Side-chain swaps in a minibinder against a PIN domain nuclease

The target is the PIN domain nuclease of a toxin-antitoxin system from Cytophagales.

Target sequence: MKGYLLDAHIFLNAYSKPEKISRKITRIIMGSSPKYISAISLIEIAQLFETKPKEIKATAPLSTFIDQALSDLQVQVLAITTDHAQRFYEIQLVEEHRDPFDRIIIAQAASTGFTVLSDDRKFAHYPISLLSNRD

Starting binder: SELKEFLEVLKEVLPGRPYSLYRLYYHYVPNGDDDDEDEDDDEDDPEFNEMARIARRAFREWREKNQ

Structure prediction before any mutation:
């Protein structure tokens, strides 16, 4: 079944800076296919809120901002399950791909078969479906 | 203020949508080619396609009024 897993940056840009989103990804976000963001990406957003507040353009508390973005974009939170933990454990990372957020996203994409929406080219090295703003 | 004016037009022709989706429509419609039929998705969404047509028409009419 088709479904999409947005990384934190695609999610934030769709909500706050839509000019940075390609037409193809915009169609997906505005369309009827199920859309998800990893629970771990919410933690990444919290870190961006703390370390780069100007980039987020936060005008409300973190929880209000996230809830509004989820509601507006019709994005569901994808919880981390035991199957995702198993896949995380089994993943062979390529090169020096040490970002723990990326590893969880890869595990979830492999488990669900969802297409990852991300501009991070490192995802292309894994056996998962990927679509970027350049595609 | 032009963005705000157009977003009010979109709310009339495509009611019941959150504000951030109207901003995506605003960016989707004018930044695409006139011949944007080159999008070939296996998952054709007729509801989205119809709403996109409505938004494109509204944008063209609004732009003509505000030349």
């Amino acid at each position: 079944m088709k479904g999409y897993l947005l990384d934190a940056h695609i999610f934030l840009n769709a909500y706050s800076k839509p000019e940075k989103i390609s037409r193809k990804i915009t169609r997906i976000i505005m369309g009827s296919s199920p859309k998800y963001i990893s629970a771990i990406s919410l933690i990444e957003i919290a870190q961006l809120f703390e370390t780069k507040p100007k980039e987020i353009k936060a005008t409300a508390p973190l929880s209000t901002f996230i809830d509004q973005a989820l509601s507006d974009l019709q994005v569901q939170v994808l919880a981390i399950t035991t199957d995702h933990a198993q896949r995380f454990y089994e993943i062979q990372l390529v090169e020096e791909h040490r970002d723990p957020f990326d590893r969880i996203i890869i595990a979830q994409a492999a488990s669900t078969g969802f297409t990852v929406l991300s501009d991070d080219r490192k995802f292309a090295h894994y056996p998962i479906s990927l679509l970027s703003n350049r595609d | 203020s032009e963005l705000k004016e157009f977003l009010e037009v979109l709310k009339e022709v495509l009611p019941g949508r959150p504000y951030s989706l109207y901003r995506l429509y605003y960016h989707y419609v004018p930044n695409g080619d006139d011949d944007d039929e080159d999008e070939d998705d296996d998952e054709d969404d007729p509801e989205f396609n119809e709403m996109a047509r409505i938004a494109r028409r509204a944008f063209r009419e609004w732009r003509e009024k505000n030349q």

All structures and outcomes are computed rather than measured, with each effect judged by comparing the scores of predicted interfaces.

1. Problem: The starting binder is the first template, meaning the best design so far. Its L24 packs against target P18, T26 and M30, and its F48 against target R27, M30 and G31. What do L24Y and F48W do together? Solution: They are predicted to impair binding. The variant has no reliable placement on the target, so its contacts are unknown. Larger rings may crowd target M30, but neither swap can be blamed individually.

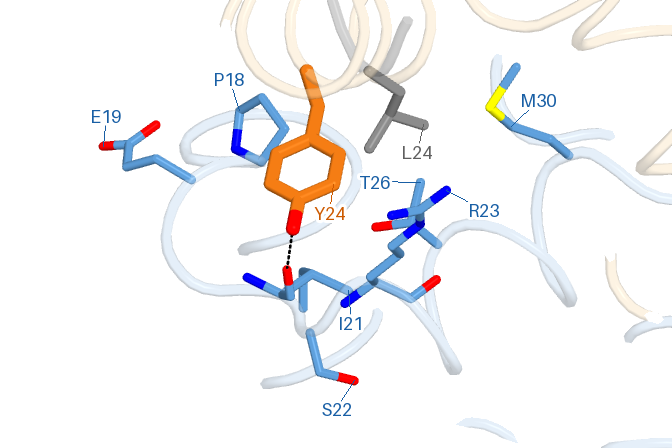
L24Y near target P18, T26 and M30, with the old side chain gray, the new one orange and target residues blue. Only one of the repeated predictions is pictured each time, with dashes for its possible hydrogen bonds; only those that persist from model to model count as bonds in the text.

2. Problem: How does L24F fare alone, replacing the leucine that touches target P18, T26 and M30? Solution: It is computed to be unfavorable, and no dependable pose emerges. Since phenylalanine is also hydrophobic, the site probably selects for leucine's size and branched shape.

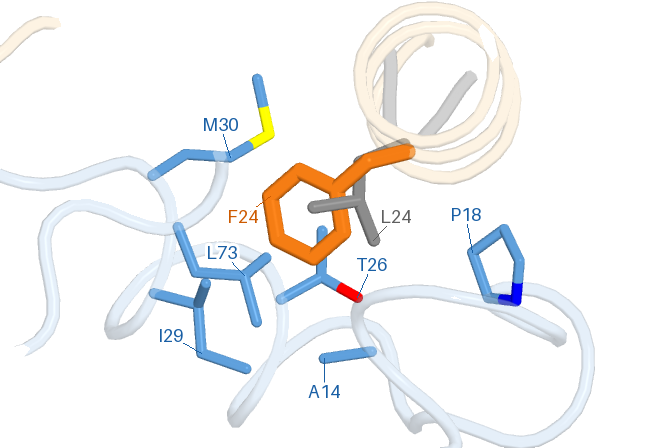
L24F among target P18, T26, I29 and M30.

3. Problem: Binder R23 hydrogen-bonds to the backbone of target S16 and touches target P18, while binder H27 lies against target P18 and E19. What follows from R23Y with H27Y? Solution: The variant is inferior by the score, and its position is uncertain. Losing arginine's hydrogen bond is one possible cause, though the pair does not isolate it.

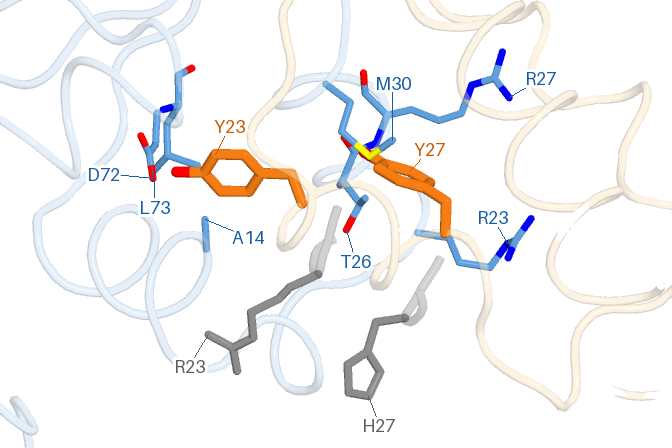
R23Y and H27Y laid onto the template's pose, with target R23, T26, R27 and M30.

4. Problem: Binder H27 contacts target P18 and E19, and binder N49 hydrogen-bonds to target R27. What is the effect of H27L plus N49E? Solution: Predicted binding is impaired. Glutamate could in principle pair with the arginine, but no trustworthy pose shows this or reveals which swap is costly.

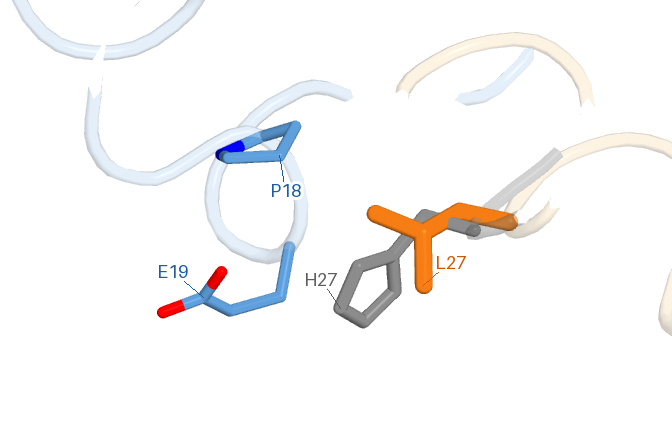
H27L beside target P18 and E19.

5. Problem: H27Y enlarges the ring facing target P18 and E19, and K65R changes a binder residue with no stable target contact. How does this variant compare? Solution: It is inferior to the template by the score. The model cannot place it with confidence, so contacts offer no explanation.

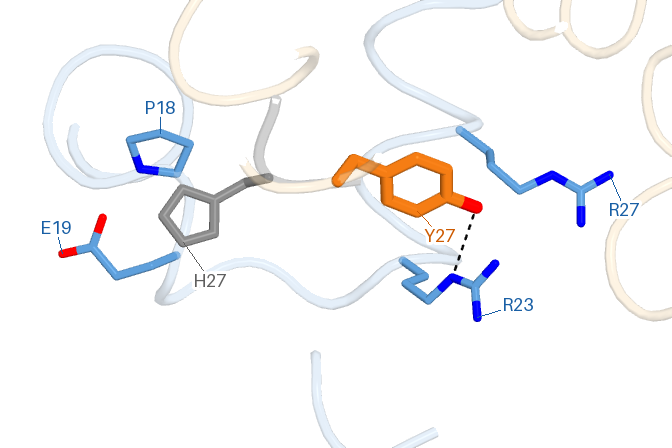
H27Y with target P18, E19, R23 and R27.

6. Problem: Suppose H27Y, at the contact with target P18 and E19, comes instead with E39D, which shortens a glutamate that grazes target R27. What happens? Solution: This pair is computed to be unfavorable, with no settled pose. Suspicion falls on the recurring tyrosine, although its companion swaps could also contribute.

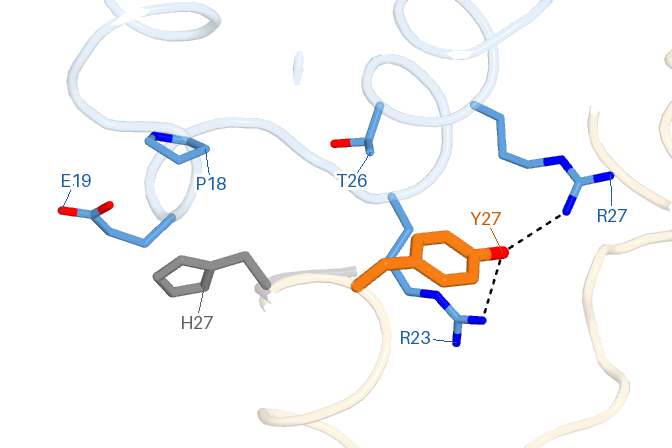
H27Y with target P18, E19, T26 and R27.

7. Problem: Neither binder D36, in a loop, nor binder D40, in helix 3, touches the target consistently. What comes of lengthening both through D36E and D40E? Solution: The swaps are predicted to improve binding, and both enter the template. Binder E40 forms a salt bridge with target R23, while E36 still has no regular partner. The extra methylene at position 40 plausibly brings the charge within reach, though that swap is not tested alone.

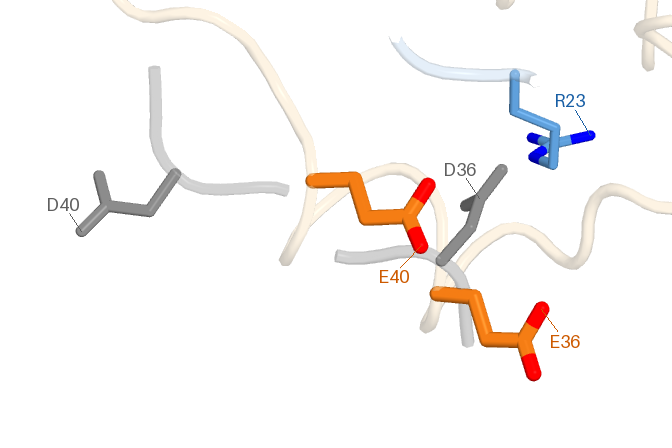
D40E and D36E with target R23, the old binder laid onto the new pose.

8. Problem: In helix 2, binder S20 touches target Y15 and D72 and hydrogen-bonds to the latter, while binder L21 rests on target L73. What do S20P and L21P do? Solution: They are computed to be strongly unfavorable, and no credible pose remains. Proline lacks a backbone amide hydrogen, so two in succession may distort this end of the helix.

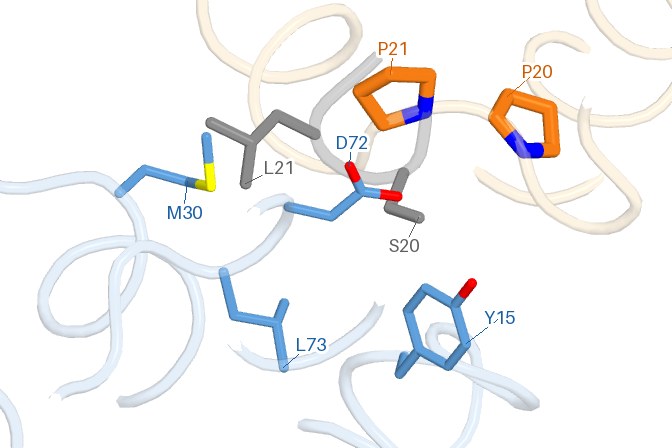
S20P and L21P near target Y15, M30, D72 and L73.

9. Problem: L24G removes the side chain lying against target P18, T26 and M30, and D44N neutralizes an aspartate that brushes target K2. What is the result? Solution: The variant is far inferior by the score and cannot be placed reliably. Glycine gives up hydrophobic packing and tends to weaken helices, making it the likelier, though unproven, cause.

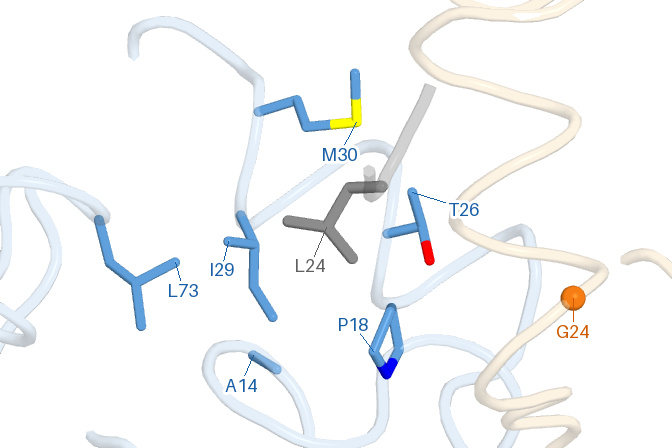
L24G laid onto the template's pose, near target P18, T26 and M30.

10. Problem: What does H27Y do by itself, replacing the histidine that meets target P18 and E19? Solution: It is predicted to impair binding. Tyrosine alone is therefore a liability in this particular template, but the pose is too uncertain to show why.

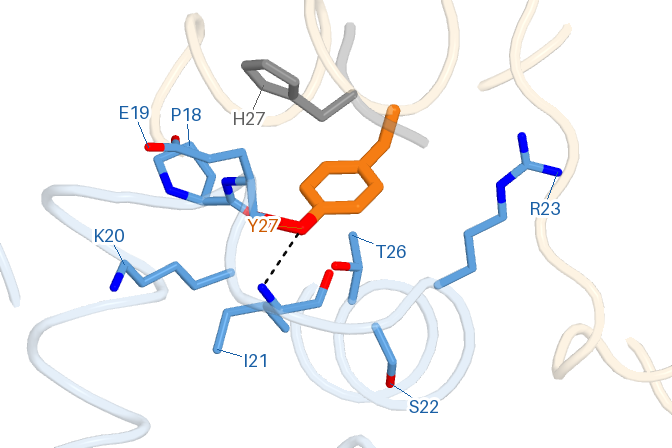
H27Y alongside target P18, E19, K20 and R23.

11. Problem: Binder L21 makes a hydrophobic contact with target L73. How does the polar swap L21Q fare? Solution: Predicted binding is essentially unchanged, and the template keeps leucine. Binder Q21 packs against target M30 and hydrogen-bonds to the backbone of target D72. These gains may roughly offset the lost contact.

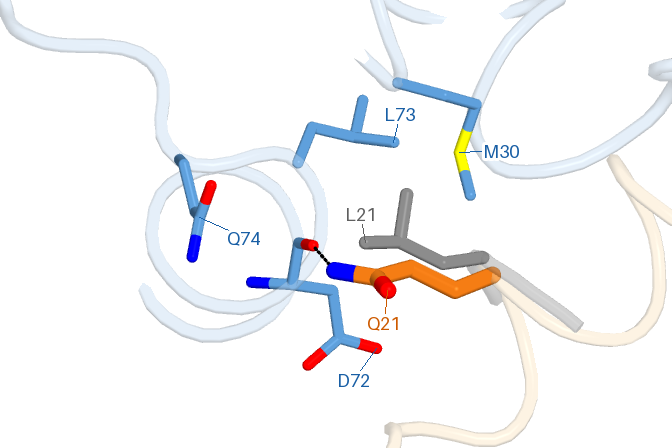
L21Q among target M30, D72, L73 and Q74.

12. Problem: Binder L24 sits against target P18, T26 and M30, and binder D45 hydrogen-bonds from a loop to the backbone and side chain of target S32. What about L24M with D45R? Solution: The pair is predicted to impair binding severely, leaving no reliable pose. Arginine cannot replace aspartate as a hydrogen-bond acceptor, and flexible methionine may fit less snugly than leucine. Either could be responsible.

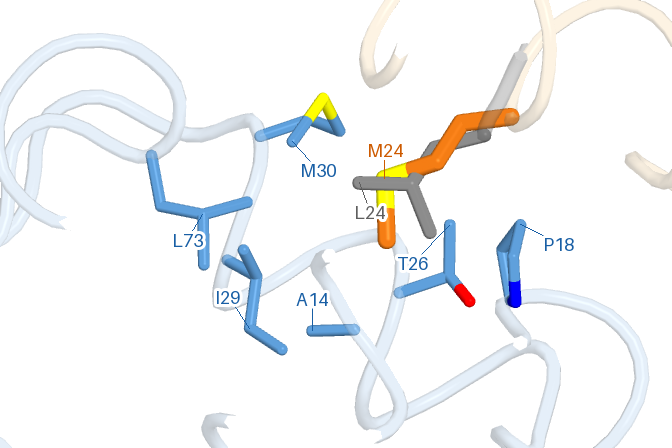
L24M near target P18, T26, I29 and M30.

13. Problem: Binder Y25, in helix 2, leans on target M30. What happens when Y25I exchanges its ring for a smaller aliphatic group? Solution: The variant is far superior by the score and becomes the template. Binder I25 keeps the contact with target M30, which binder L21 and Y28 now touch too. Binder E40 gains a backbone hydrogen bond to target R27, while binder S20 stops packing against target D72. The compact side chain probably lets the helix settle better around the methionine.

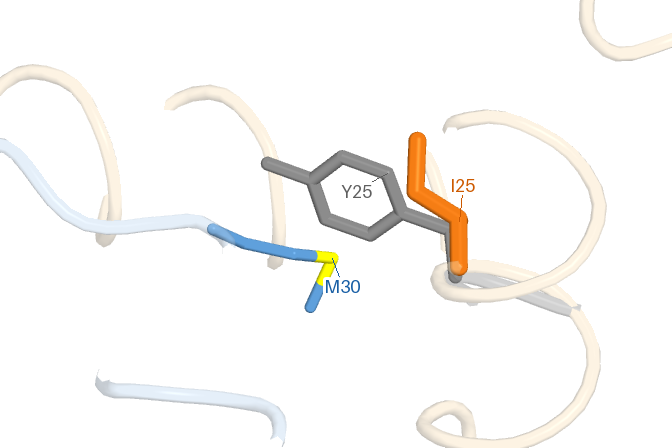
Y25I beside target M30.

14. Problem: Binder P30, in helix 2, and binder K65, in helix 4, have no lasting target contacts. Do P30K and K65A matter? Solution: Together they are computed to be favorable, and both are carried forward. Neither new residue engages the target, and binder Y28 loses its contact with target M30, so contacts do not explain the gain. Replacing proline or adding alanine may stabilize the binder's helices.

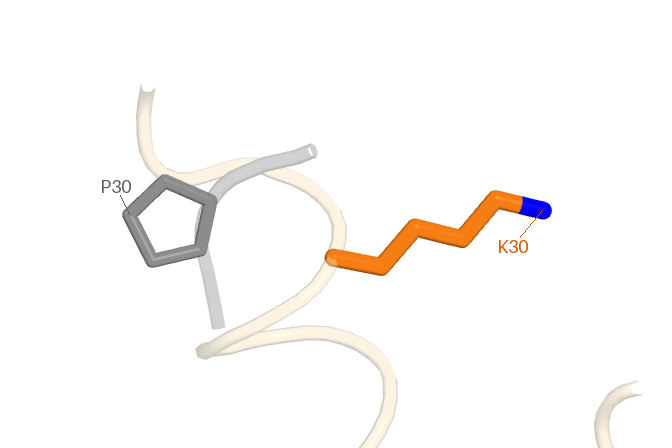
P30K, with the old binder laid onto the new pose and no target residue near enough to draw.

15. Problem: Binder L21 now touches target M30, and binder H27 still meets target P18 and E19. What do L21Q and H27Y do in combination? Solution: They are predicted to improve binding, and the template takes both. Binder Q21 keeps the contact with target M30 and adds a hydrogen bond to the backbone of target D72. Binder Y27 retains histidine's partners, while binder M51 loses touch with target M30. Earlier, L21Q alone is neutral and H27Y alone unfavorable, so the benefit presumably depends on their pairing or on the intervening swaps.

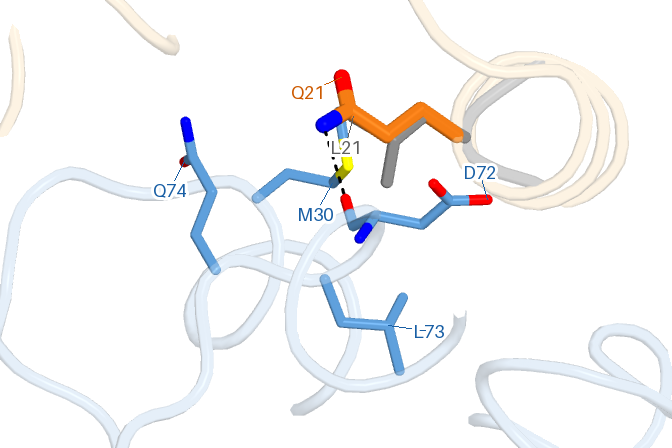
L21Q with target M30, D72, L73 and Q74.

16. Problem: Binder E12, in helix 1, has no persistent target contact, whereas binder S20 touches target Y15 and hydrogen-bonds to target D72. How do E12R and S20P fare? Solution: They are computed to be about neutral and are not kept. Binder R12 finds no steady partner, and binder P20 packs against target Y15 and D72. The added packing may compensate for the lost hydrogen bond.

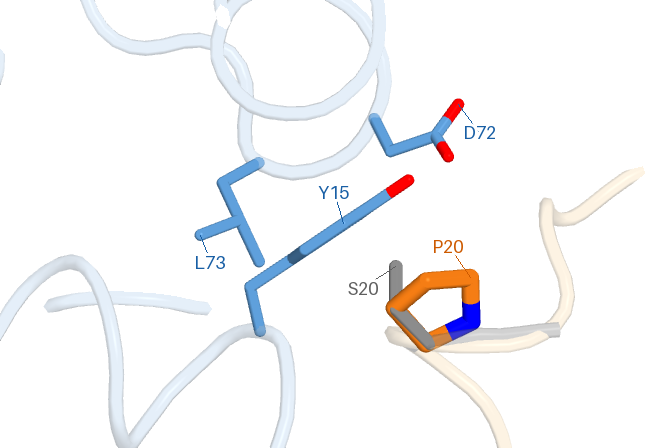
S20P near target Y15, D72 and L73.

17. Problem: S20P again replaces the serine contacting target Y15 and D72, this time with E37L at a loop position lacking a regular target partner. What changes? Solution: The score hardly moves, and the template stands. Binder P20 rests on both target residues, while L37 makes no stable contact, which suggests its hydrophobic surface goes unused at the interface.

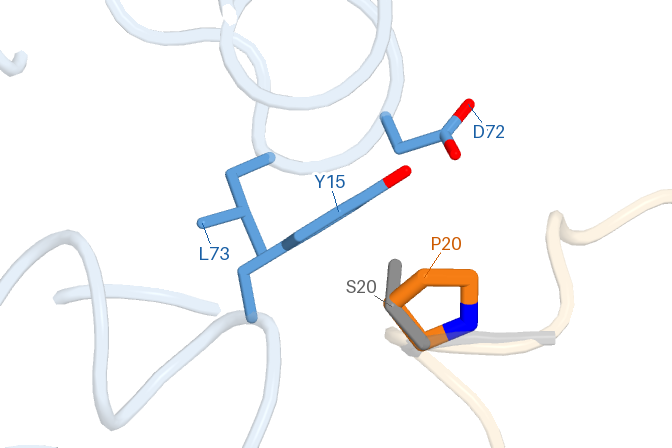
S20P beside target Y15, D72 and L73.

18. Problem: What does S20P do alone, given serine's packing against target Y15 and its hydrogen bond to target D72? Solution: Predicted binding stays about level, so serine remains. Proline again packs against both residues. It is often tolerated near the start of a helix, which suggests that the large penalty in variant 8 comes from L21P, the adjacent prolines or that earlier template.

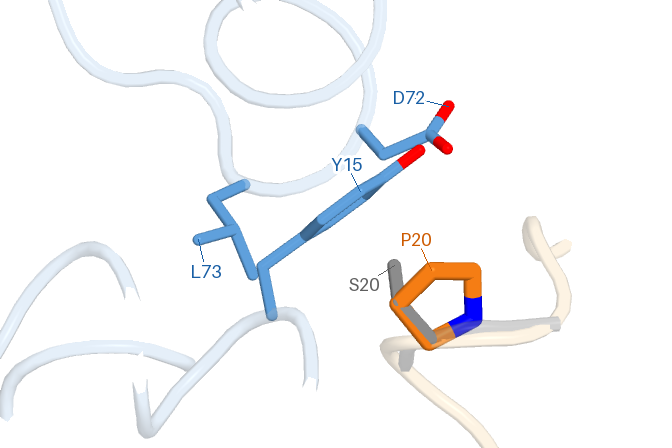
S20P with target Y15, D72 and L73.

The best design overall is variant 15, which carries L21Q, Y25I, H27Y, P30K, D36E, D40E and K65A. It is far superior to the start by the score, and its interface is predicted with confidence.

Final binder: SELKEFLEVLKEVLPGRPYSQYRLIYYYVKNGDDDEEDEEDDEDDPEFNEMARIARRAFREWREANQ

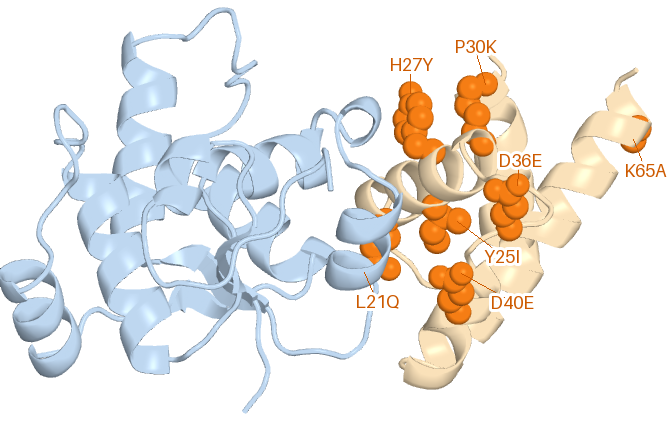
The final complex, with the target pale blue, the binder pale orange and side chains that differ from the start as orange spheres.

The predictions favor a binder whose helix 2 lays moderately sized aliphatic groups on the target: leucine at position 24, against target P18, I21, T26 and M30, and isoleucine at 25, against target M30. Around them, aromatic binder residues add packing, with Y28 on target R23 and T26, and F48 on target R27 and M30. Binder position 27 suits a ring over target P18 and E19, though tyrosine is favored only alongside Q21 in the later template.

The favored polar contacts run from binder S20 and Q21 to target D72, binder R23 to target S16, binder D45 to target S32, and binder Y28 and N49 to target R27. Proline can stand in at binder position 20. Glutamates at binder positions 36 and 40 are favored as a pair, although the salt bridge to target R23 is absent from the final model. P30K with K65A also helps without direct contact.

The predictions argue against phenylalanine at binder position 24. Less certainly, because the swaps come in pairs, they also disfavor tyrosine, glycine or methionine there, consecutive prolines at 20 and 21, and replacing the hydrogen-bonding side chains of binder R23, D45 and N49.